The target is a RelE/StbE family addiction module toxin from Bacteroides.

Target sequence: MKIQYDIEAKRQIGEIFKYGKMKFGVQTALKYKEKLREKISTLKQNPLIGNIEWLLTDEEHEYRFLLVKPYKIIYSIKGDIIRIHLFWHIHRNPDILKDYPIGVCEEVSPYGKM

Starting antibody Fv, with the heavy chain (HC) and light chain (LC) each numbered sequentially: VH: QVQLQESGPGLVKPSETLSLTCTVSGFSMSDVYLHWVRQAPGKGLEWLGVINTRGKKFYNTPFTSRLTISVDTSKNQFSLKLSSVTAADTAVYYCARADGTAIDHWGQGTLVTVSS VL: EIVLTQSPDFQSVTPKEKVTITCRASQSVDRDLHWYQQKPDQSPKLLIKHATTLDSGIPSRFSGSGSGTDFTLTINSLEAEDAATYYCQQAFVPPSTFGQGTKLEIK

Computed backbone of the complex, before any changes:
């Protein structure tokens, strides 16, 4: 299983780190970023461990999520590829998630590391 | 104004298929989540299933082998079929909609009795 | 499946009293917990969505609090028209589930 990050997911990790560094300091921000990376890496061994995101799942894509508070990490699986689509802050209105423009028009990089 | 109305037979024989239709108006079915919920007499609410805004269906675990939910957008209807019914399936059946995860509009409900 | 357990099952209350109903989830449902009111022979009616947000047209005497596993519906000054059964619902993950209900009666 290979992990690939959508362009929006890469952008959001940068914003999460920038906010965490400003608010809590660089060491805290680095620890949280590593926590996200470690949680995501568990998908390589168990890609179905995340809960189904029923607001977004369709016939072509089964969207799932991992929870690393305060973020839901939205992902999908297609063949050998695990795509990380976005980081959703759990305090945002979950009803807005249904309309979020996930993943269809993004260029997929073969370079999957952040 | 949002409206949902259940229709179908009020009496179904054991082992047969319960079939209900929900007719909707005042909204587009593709913009919302469409639910079926039931309530046995004197009991609580039991979630049966949903069709999401992308047409994907999710059923409650005990019903996955017996339940079918379908949509006919040309008729503004969505329906429920529950096969192999028993007396335990006697309930008021509600169709409902949610703009997100909260069910914000409910039909009036229709009682279906399973009896020979 | 996420089990929601409400407490109490039944409560007889005096008008003007503050009423508290709790809902406990067997695992975290974050804030995707909703409260409904059902009067006898009527369909359920949405009161509170996402744990804390009053639905449009709901009197301000109703409030909700909590996140994760522990949630509370509060009626700050009970009125006679509030006699009903109250349900919590989680919509965090399928299958969606309801609590068993809490029936409020007026003394």
């Amino acid at each position: 299983m290979k992990i690939q990050y959508d362009i929006e997911a890469k952008r959001q990790i940068g914003e999460i780190f920038k906010y965490g560094k400003m608010k809590f300091g660089v060491q805290t921000a680095l620890k949280y970023k590593e926590k996200l990376r470690e949680k995501i890496s568990t998908l390589k061994q168990n890609p179905l461990i995340g809960n189904i995101e029923w607001l977004l799942t369709d016939e072509e894509h089964e969207y799932r999520f991992l929870l690393v508070k305060p973020y839901k990490i939205i992902y999908s699986i297609k063949g050998d590829i695990i795509r990380i689509h976005l980081f959703w802050h759990i305090h945002r209105n979950p009803d807005i998630l249904k309309d979020y423009p996930i993943g269809v028009c993004e260029e997929v990089s073969p370079y999957g590391k952040m | 104004q949002v409206q949902l109305q259940e229709s179908g037979p009020g009496l179904v024989k054991p082992s047969e298929t319960l079939s209900l239709t929900c007719t909707v108006s005042g909204f587009s079915m593709s913009d919302v989540y469409l639910h079926w919920v039931r309530q046995a007499p004197g009991k609580g609410l039991e979630w049966l299933g949903v069709i999401n805004t992308r047409g994907k269906k999710f059923y409650n675990t005990p019903f996955t082998s017996r339940l079918t939910i379908s949509v006919d957008t040309s008729k503004n209807q969505f329906s429920l079929k529950l096969s192999s019914v028993t007396a335990a399936d006697t309930a008021v059946y509600y169709c409902a909609r949610a703009d997100g995860t909260a069910i914000d509009h409910w039909g009036q409900g229709t009682l279906v009795t399973v009896s020979s | 499946e996420i089990v929601l357990t409400q407490s109490p099952d039944f409560q007889s209350v005096t008008p003007k009293e503050k009423v508290t109903i709790t809902c406990r989830a067997s695992q975290s449902v974050d804030r995707d917990l909703h409260w409904y009111q059902q009067k006898p022979d009527q369909s359920p009616k949405l009161l509170i969505k996402h744990a804390t947000t009053l639905d449009s047209g709901i009197p301000s005497r109703f409030s909700g609090s909590g996140s994760g596993t522990d949630f509370t519906l509060t009626i700050n000054s009970l009125e006679a028209e509030d006699a009903a059964t109250y349900y919590c619902q989680q919509a965090f993950v399928p299958p969606s589930t309801f609590g068993q209900g809490t029936k409020l009666e007026i003394k």

All the complexes described here are computer models, so both the contacts and the binding outcomes are predictions rather than measurements.

## Round 1: LC Ser96Leu

LC Ser96, in CDR-L3 of the starting design, makes no lasting contact with the target. Swapping it for leucine is predicted to render the binder far more potent at binding.

The leucine rests against Trp54 in a target loop, and probably helps bury the indole ring as a small, polar serine cannot. The gain comes even though HC Tyr33 loses a hydrogen bond to the backbone of target Leu55 and HC Asp99 loses a salt bridge to target Lys98. This variant becomes the working design.

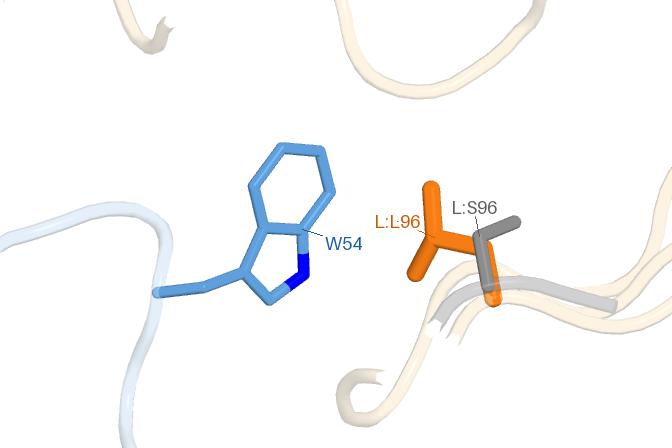
LC Ser96Leu beside target Trp54, with the old side chain in gray, the new one in orange and the target in blue. Throughout, dashed lines are the polar contacts of just the one model drawn; the text goes by what most predictions agree on, which may be fewer bonds.

## Round 2: HC Arg54Tyr

In CDR-H2, HC Arg54 hydrogen-bonds to the backbone of target Leu56 and Lys98 and lies against target Leu56 and Asp58. In the model, tyrosine here makes the binder less sticky toward the target.

The ring keeps the packing and the bond to target Lys98, but not the bond to target Leu56. A single hydroxyl presumably cannot bridge separate backbone sites as arginine's guanidinium group can. Arginine stays.

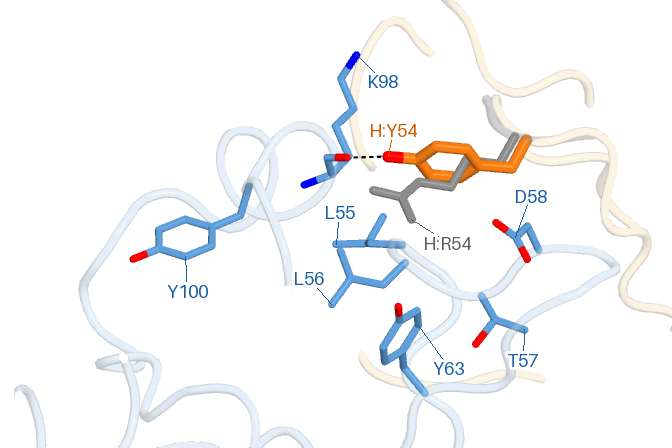
HC Arg54Tyr, with target residues including Leu56, Asp58 and Lys98.

## Round 3: HC Lys56Tyr

HC Lys56, also in CDR-H2, lies along target Thr57 and Asp58. With a swap to tyrosine, predicted affinity for the target falls sharply.

The variant cannot be placed reliably on the target, so there are no new contacts to interpret. One possibility is that this acidic loop suits a flexible, positive side chain much better than a bulky, neutral ring. The swap is dropped.

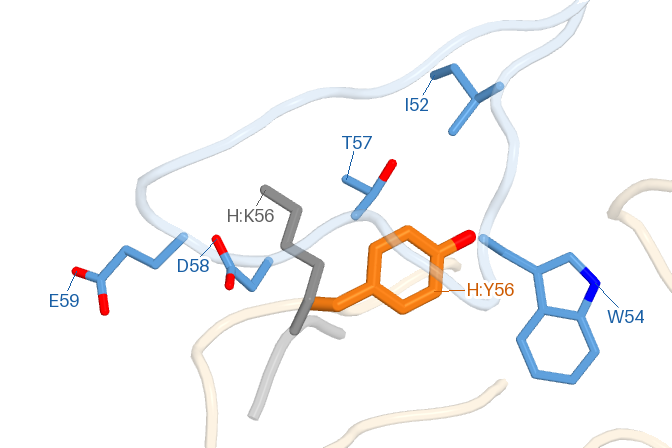
HC Lys56Tyr, with target residues including Thr57, Asp58 and Glu59.

## Round 4: LC Asp30Phe

LC Asp30, in CDR-L1, touches target Ile90. Phenylalanine in its place is expected to leave the binder about as potent as the working design.

The ring reaches target Leu67 and Lys69 as well as Ile90. LC Phe92 also picks up target Leu67, while HC Thr101 loses touch with target Trp54. A wider contact surface need not be a better one, perhaps because fitting in a large ring has its own cost. The swap is not kept.

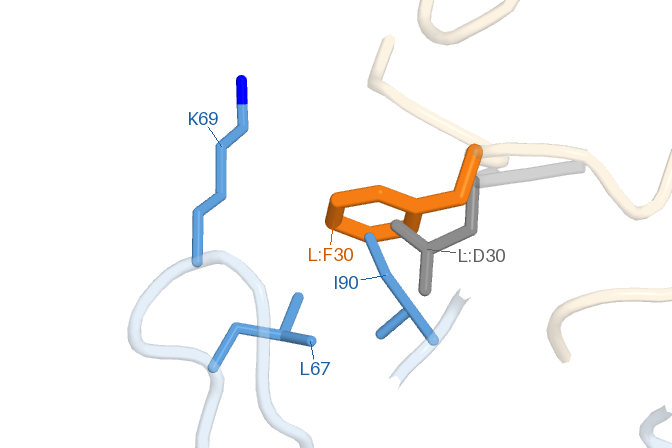
LC Asp30Phe beside target Leu67, Lys69 and Ile90.

## Round 5: LC Ala91Thr

LC Ala91, in CDR-L3, uses its backbone to hydrogen-bond to target Trp54. A swap to threonine renders the modelled binder stickier toward the target.

That bond is unchanged, and the differences lie elsewhere. HC Thr101 gains a hydrogen bond to target Asp95 while leaving target Trp54, and LC Asp32 meets target Pro94. The branched side chain may adjust how the neighboring loops sit, although its own contacts do not explain the gain. LC Thr91 joins the working design.

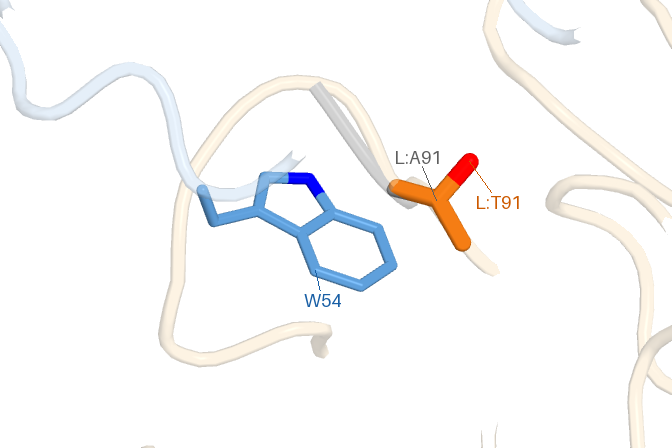
LC Ala91Thr beside target Trp54.

## Round 6: LC Arg31Leu

LC Arg31, in CDR-L1, leans on target His91. If it becomes leucine, affinity is predicted to stay about where it is.

Leucine touches the same histidine, which suggests that this contact needs no positive charge. HC Thr101 and LC His50 each lose a hydrogen bond to target Asp95, and LC Asp32 parts from target Pro94, with no evident net cost. The working design keeps arginine.

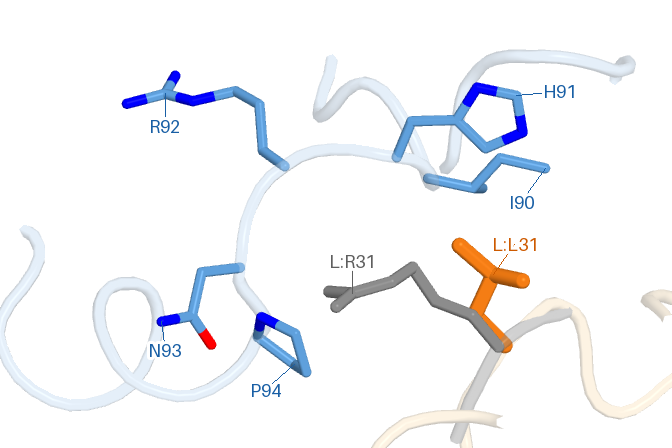
LC Arg31Leu beside the target stretch from Ile90 to Pro94.

## Round 7: HC Arg54Ser

HC Arg54 still bonds to the backbone of target Leu56 and Lys98, and contacts target Leu56 and Asp58. Shortening it to serine is computed to make the binder less potent.

Serine bonds to the backbone of target Thr57 and still touches target Asp58, but both original hydrogen bonds are gone. Since a large ring and a small hydroxyl each fall short, this position likely rewards arginine's combination of reach and multiple donors. The swap is set aside.

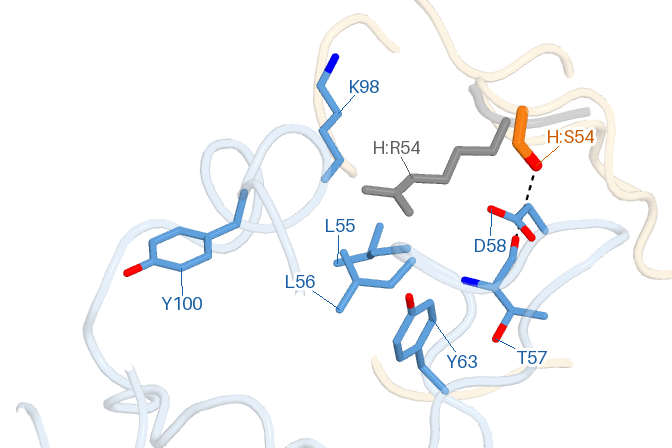
HC Arg54Ser, with target residues including Leu56, Thr57, Asp58 and Lys98.

## Round 8: HC Lys57Arg

HC Lys57, in CDR-H2, only grazes target Glu59. With arginine here, the modelled binder is no more or less sticky.

Arginine finds no stable partner on the target. The position seems too peripheral for an exchange of positive side chains to matter, and lysine remains.

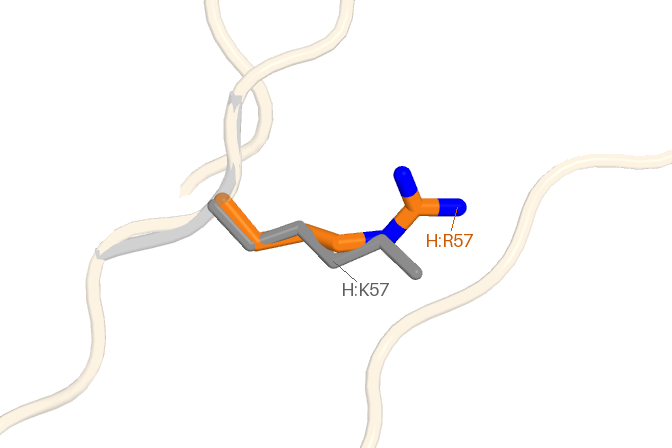
HC Lys57Arg, with no target residue near enough to be drawn.

## Round 9: HC Thr53His

HC Thr53, in CDR-H2, makes only glancing contact with target Lys98. On a swap to histidine, affinity is expected to drop steeply.

Histidine holds no contact with the target. The backbone of HC Asp31 gains a hydrogen bond to target Lys98, but LC Asp32 leaves target Pro94 and LC His50 loses its bond to target Asp95. Changes as distant as the light chain suggest that the larger ring disturbs how the whole binder sits. Threonine is retained.

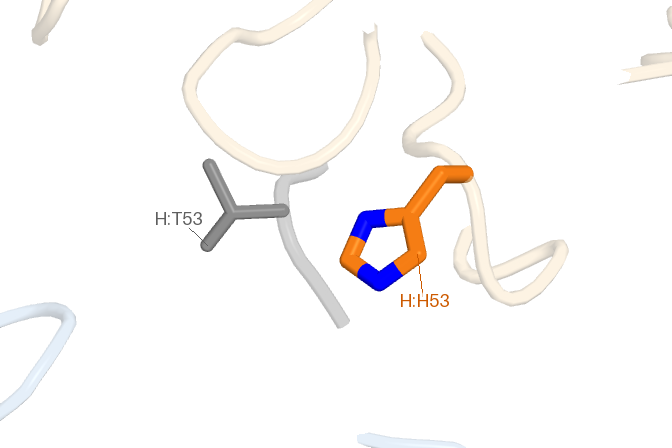
HC Thr53His, with the old binder laid onto the new pose and no target residue near enough to be drawn.

## Round 10: LC Asp30Ile

LC Asp30 still sets a charged side chain against hydrophobic target Ile90. Isoleucine here is predicted to render the binder more potent.

It contacts both Leu67 and Ile90 of the target, while LC Asp32 loses target Pro94 and LC Phe92 loses target Lys72. Hydrophobicity alone is an incomplete explanation, because phenylalanine reaches the same patch without benefit in Round 4. The compact, branched shape may fit better, though the two swaps are made in slightly different backgrounds. LC Ile30 is carried forward.

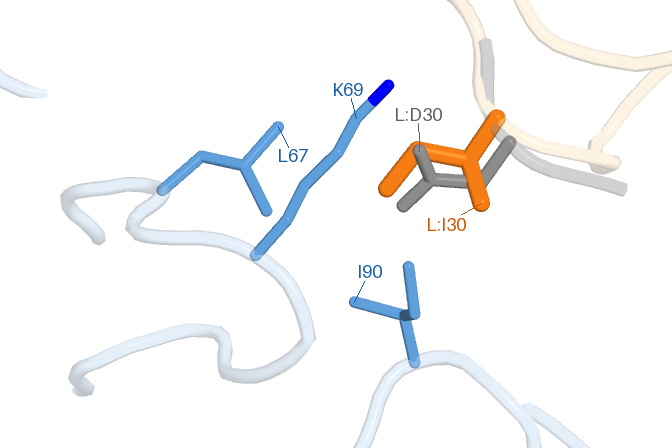
LC Asp30Ile beside target Leu67, Lys69 and Ile90.

## Round 11: HC Asn52Glu

HC Asn52, in CDR-H2, hydrogen-bonds to the backbone of target Trp54 and Thr57 and sits against that tryptophan. Glutamate makes the binder far less sticky in the model.

The new side chain keeps none of these contacts. HC Val50 also loses target Trp54, and HC Arg54 loses target Leu56, which gains at HC Asp31, HC Tyr33 and LC Asp32 do not offset. Asparagine's amide both donates and accepts hydrogen bonds, whereas the longer, charged glutamate only accepts, so it probably cannot match this stretch of backbone. Asparagine stays.

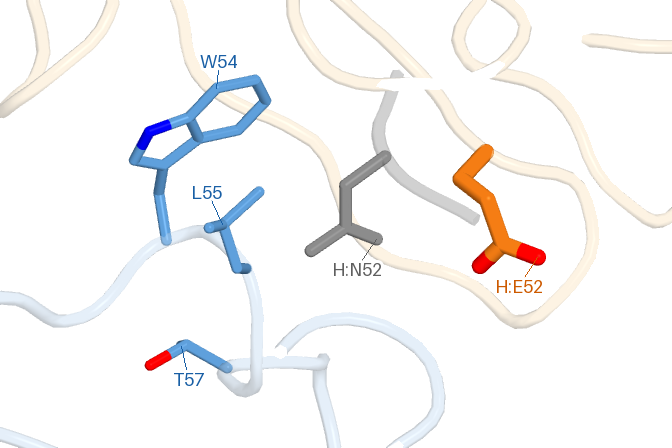
HC Asn52Glu beside target Trp54, Leu55 and Thr57.

## Round 12: HC Tyr33Asp

HC Tyr33, in CDR-H1, spreads across target Trp54, Leu55 and Lys98. When it is swapped for aspartate, predicted affinity rises.

Aspartate gives up target Leu55, keeps Trp54 and forms a salt bridge with Lys98, which lies in a target helix. The backbones of HC Ala98 and HC Asp99 gain hydrogen bonds to the same lysine, and HC Arg54 shifts a backbone bond from target Leu56 to Leu55. Pairing the lysine's charge and surrounding it with polar partners seems worth more than the lost ring. HC Asp33 enters the working design.

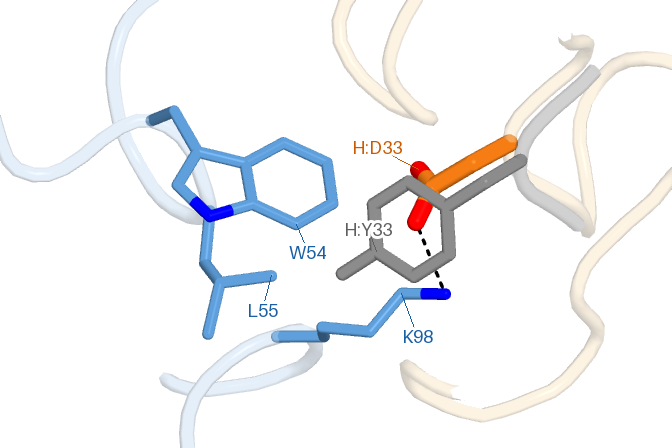
HC Tyr33Asp beside target Trp54, Leu55 and Lys98.

## Round 13: HC Lys56Arg

HC Lys56 now runs along target Thr57, Asp58 and Glu59. Arginine leaves the binder's computed potency essentially unchanged.

It touches target Thr57 and Asp58, bonds to the latter's backbone and forms a salt bridge with target Glu62. Such surface bonds may add little because water competes for them. Together with Round 3, this suggests that either long, positive side chain will serve. Lysine is kept.

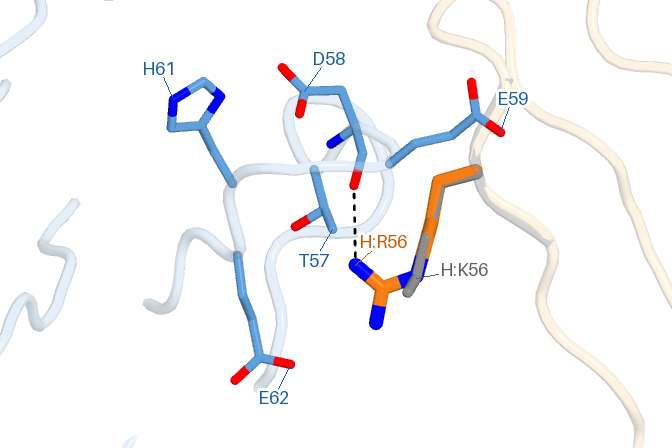
HC Lys56Arg, with target residues including Thr57, Asp58, Glu59 and Glu62.

## Round 14: HC Gly55Ser

HC Gly55, in CDR-H2, just brushes target Glu59. With serine, the binder is predicted to be about as sticky as before.

Serine makes the same faint contact. There appears to be room for a small side chain but little for it to engage, and the working design is unchanged.

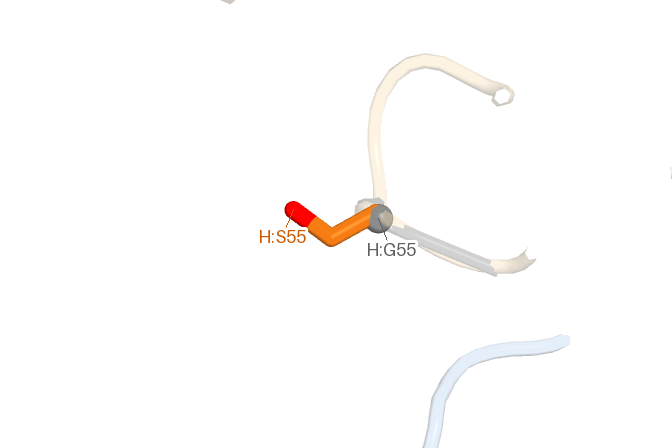
HC Gly55Ser, with no target residue near enough to be drawn.

## Round 15: HC Val50Leu

HC Val50, in CDR-H2, presses against target Trp54. After a swap to leucine, affinity is expected to hold steady.

Leucine keeps that contact, while HC Asn52 stops packing against the tryptophan. The extra carbon may simply redistribute packing around a ring that is already well covered. Valine remains.

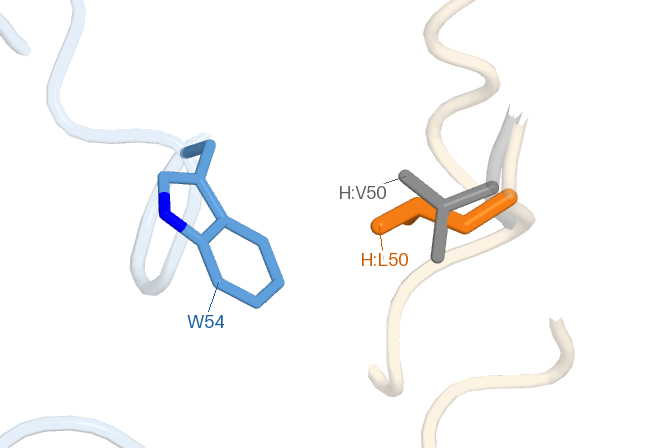
HC Val50Leu beside target Trp54.

## Round 16: HC Thr101Trp

HC Thr101, in CDR-H3, touches target Leu55 and Pro94, and hydrogen-bonds to target Asp95 through both backbone and side chain. Tryptophan is predicted to render the binder far less potent.

The packing survives, but both bonds to target Asp95 disappear. HC Ala98 loses its bond to target Lys98, and HC Arg54 trades backbone bonds with target Leu55 and Tyr100 for one with Leu56. The likely causes are the missing hydroxyl and a ring too large to let CDR-H3 settle against the helix. The swap is discarded.

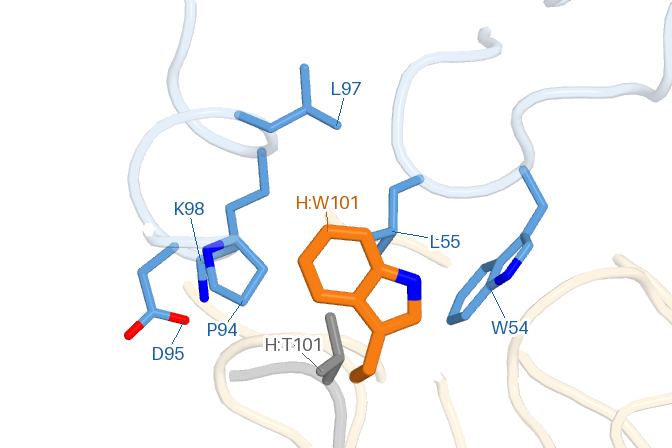
HC Thr101Trp, with target residues including Leu55, Pro94, Asp95 and Lys98.

## Round 17: LC Arg31Asn

In the working design, LC Arg31 scarcely reaches target His91. Asparagine leaves the modelled binder no more or less sticky.

It skims target Ile90 instead, and LC Ile30 loses contact with target Leu67. As with leucine in Round 6, the side chain at this position seems to matter little. The swap is not adopted.

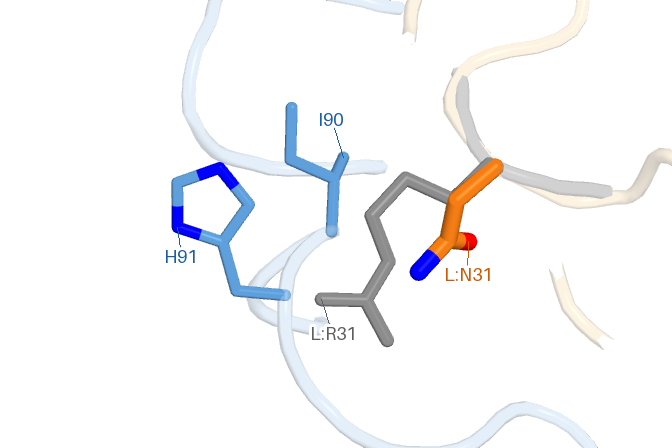
LC Arg31Asn beside target Ile90 and His91.

## What the target wants

The best design overall is the one from Round 12, combining HC Tyr33Asp with LC Asp30Ile/Ala91Thr/Ser96Leu. It is predicted to bind far better than the start, and its interface is modelled with confidence.

Final sequence: VH: QVQLQESGPGLVKPSETLSLTCTVSGFSMSDVDLHWVRQAPGKGLEWLGVINTRGKKFYNTPFTSRLTISVDTSKNQFSLKLSSVTAADTAVYYCARADGTAIDHWGQGTLVTVSS VL: EIVLTQSPDFQSVTPKEKVTITCRASQSVIRDLHWYQQKPDQSPKLLIKHATTLDSGIPSRFSGSGSGTDFTLTINSLEAEDAATYYCQQTFVPPLTFGQGTKLEIK

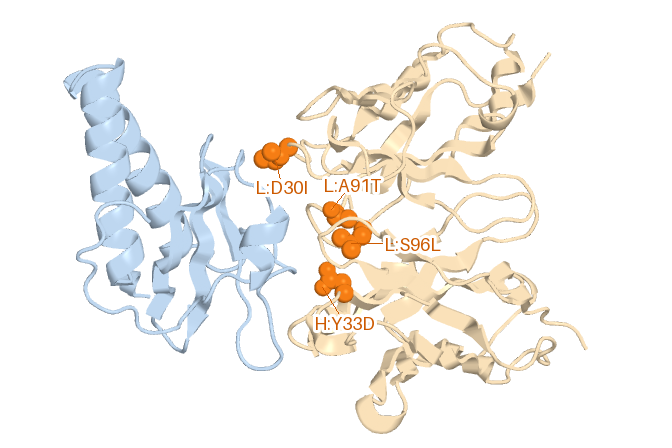
The whole final complex, with the target in pale blue, the binder in pale orange and the side chains that differ from the start as orange spheres.

The predictions favor enclosing target Trp54 in nonpolar side chains: leucine at LC 96 and valine or leucine at HC 50, alongside HC Phe58 and LC Pro94. Threonine is preferred to alanine at LC 91, whose backbone bonds to the same tryptophan. A second hydrophobic patch, target Leu67 and Ile90, is best served by isoleucine at LC 30.

At the target helix, they favor small polar partners, with aspartate at HC 33 for target Lys98 and threonine at HC 101 for target Asp95, supported by the CDR-H3 backbone. Along the target loop from Trp54 to Glu59, they favor asparagine at HC 52 and arginine at HC 54 to bond with the backbone, and lysine or arginine at HC 56 beside the acidic residues.

The swaps to avoid are aromatic rings at HC 53, 54, 56 and 101, glutamate at HC 52, and serine at HC 54. Those tried at LC 31, HC 55 and HC 57, on the rim of the interface, make little predicted difference.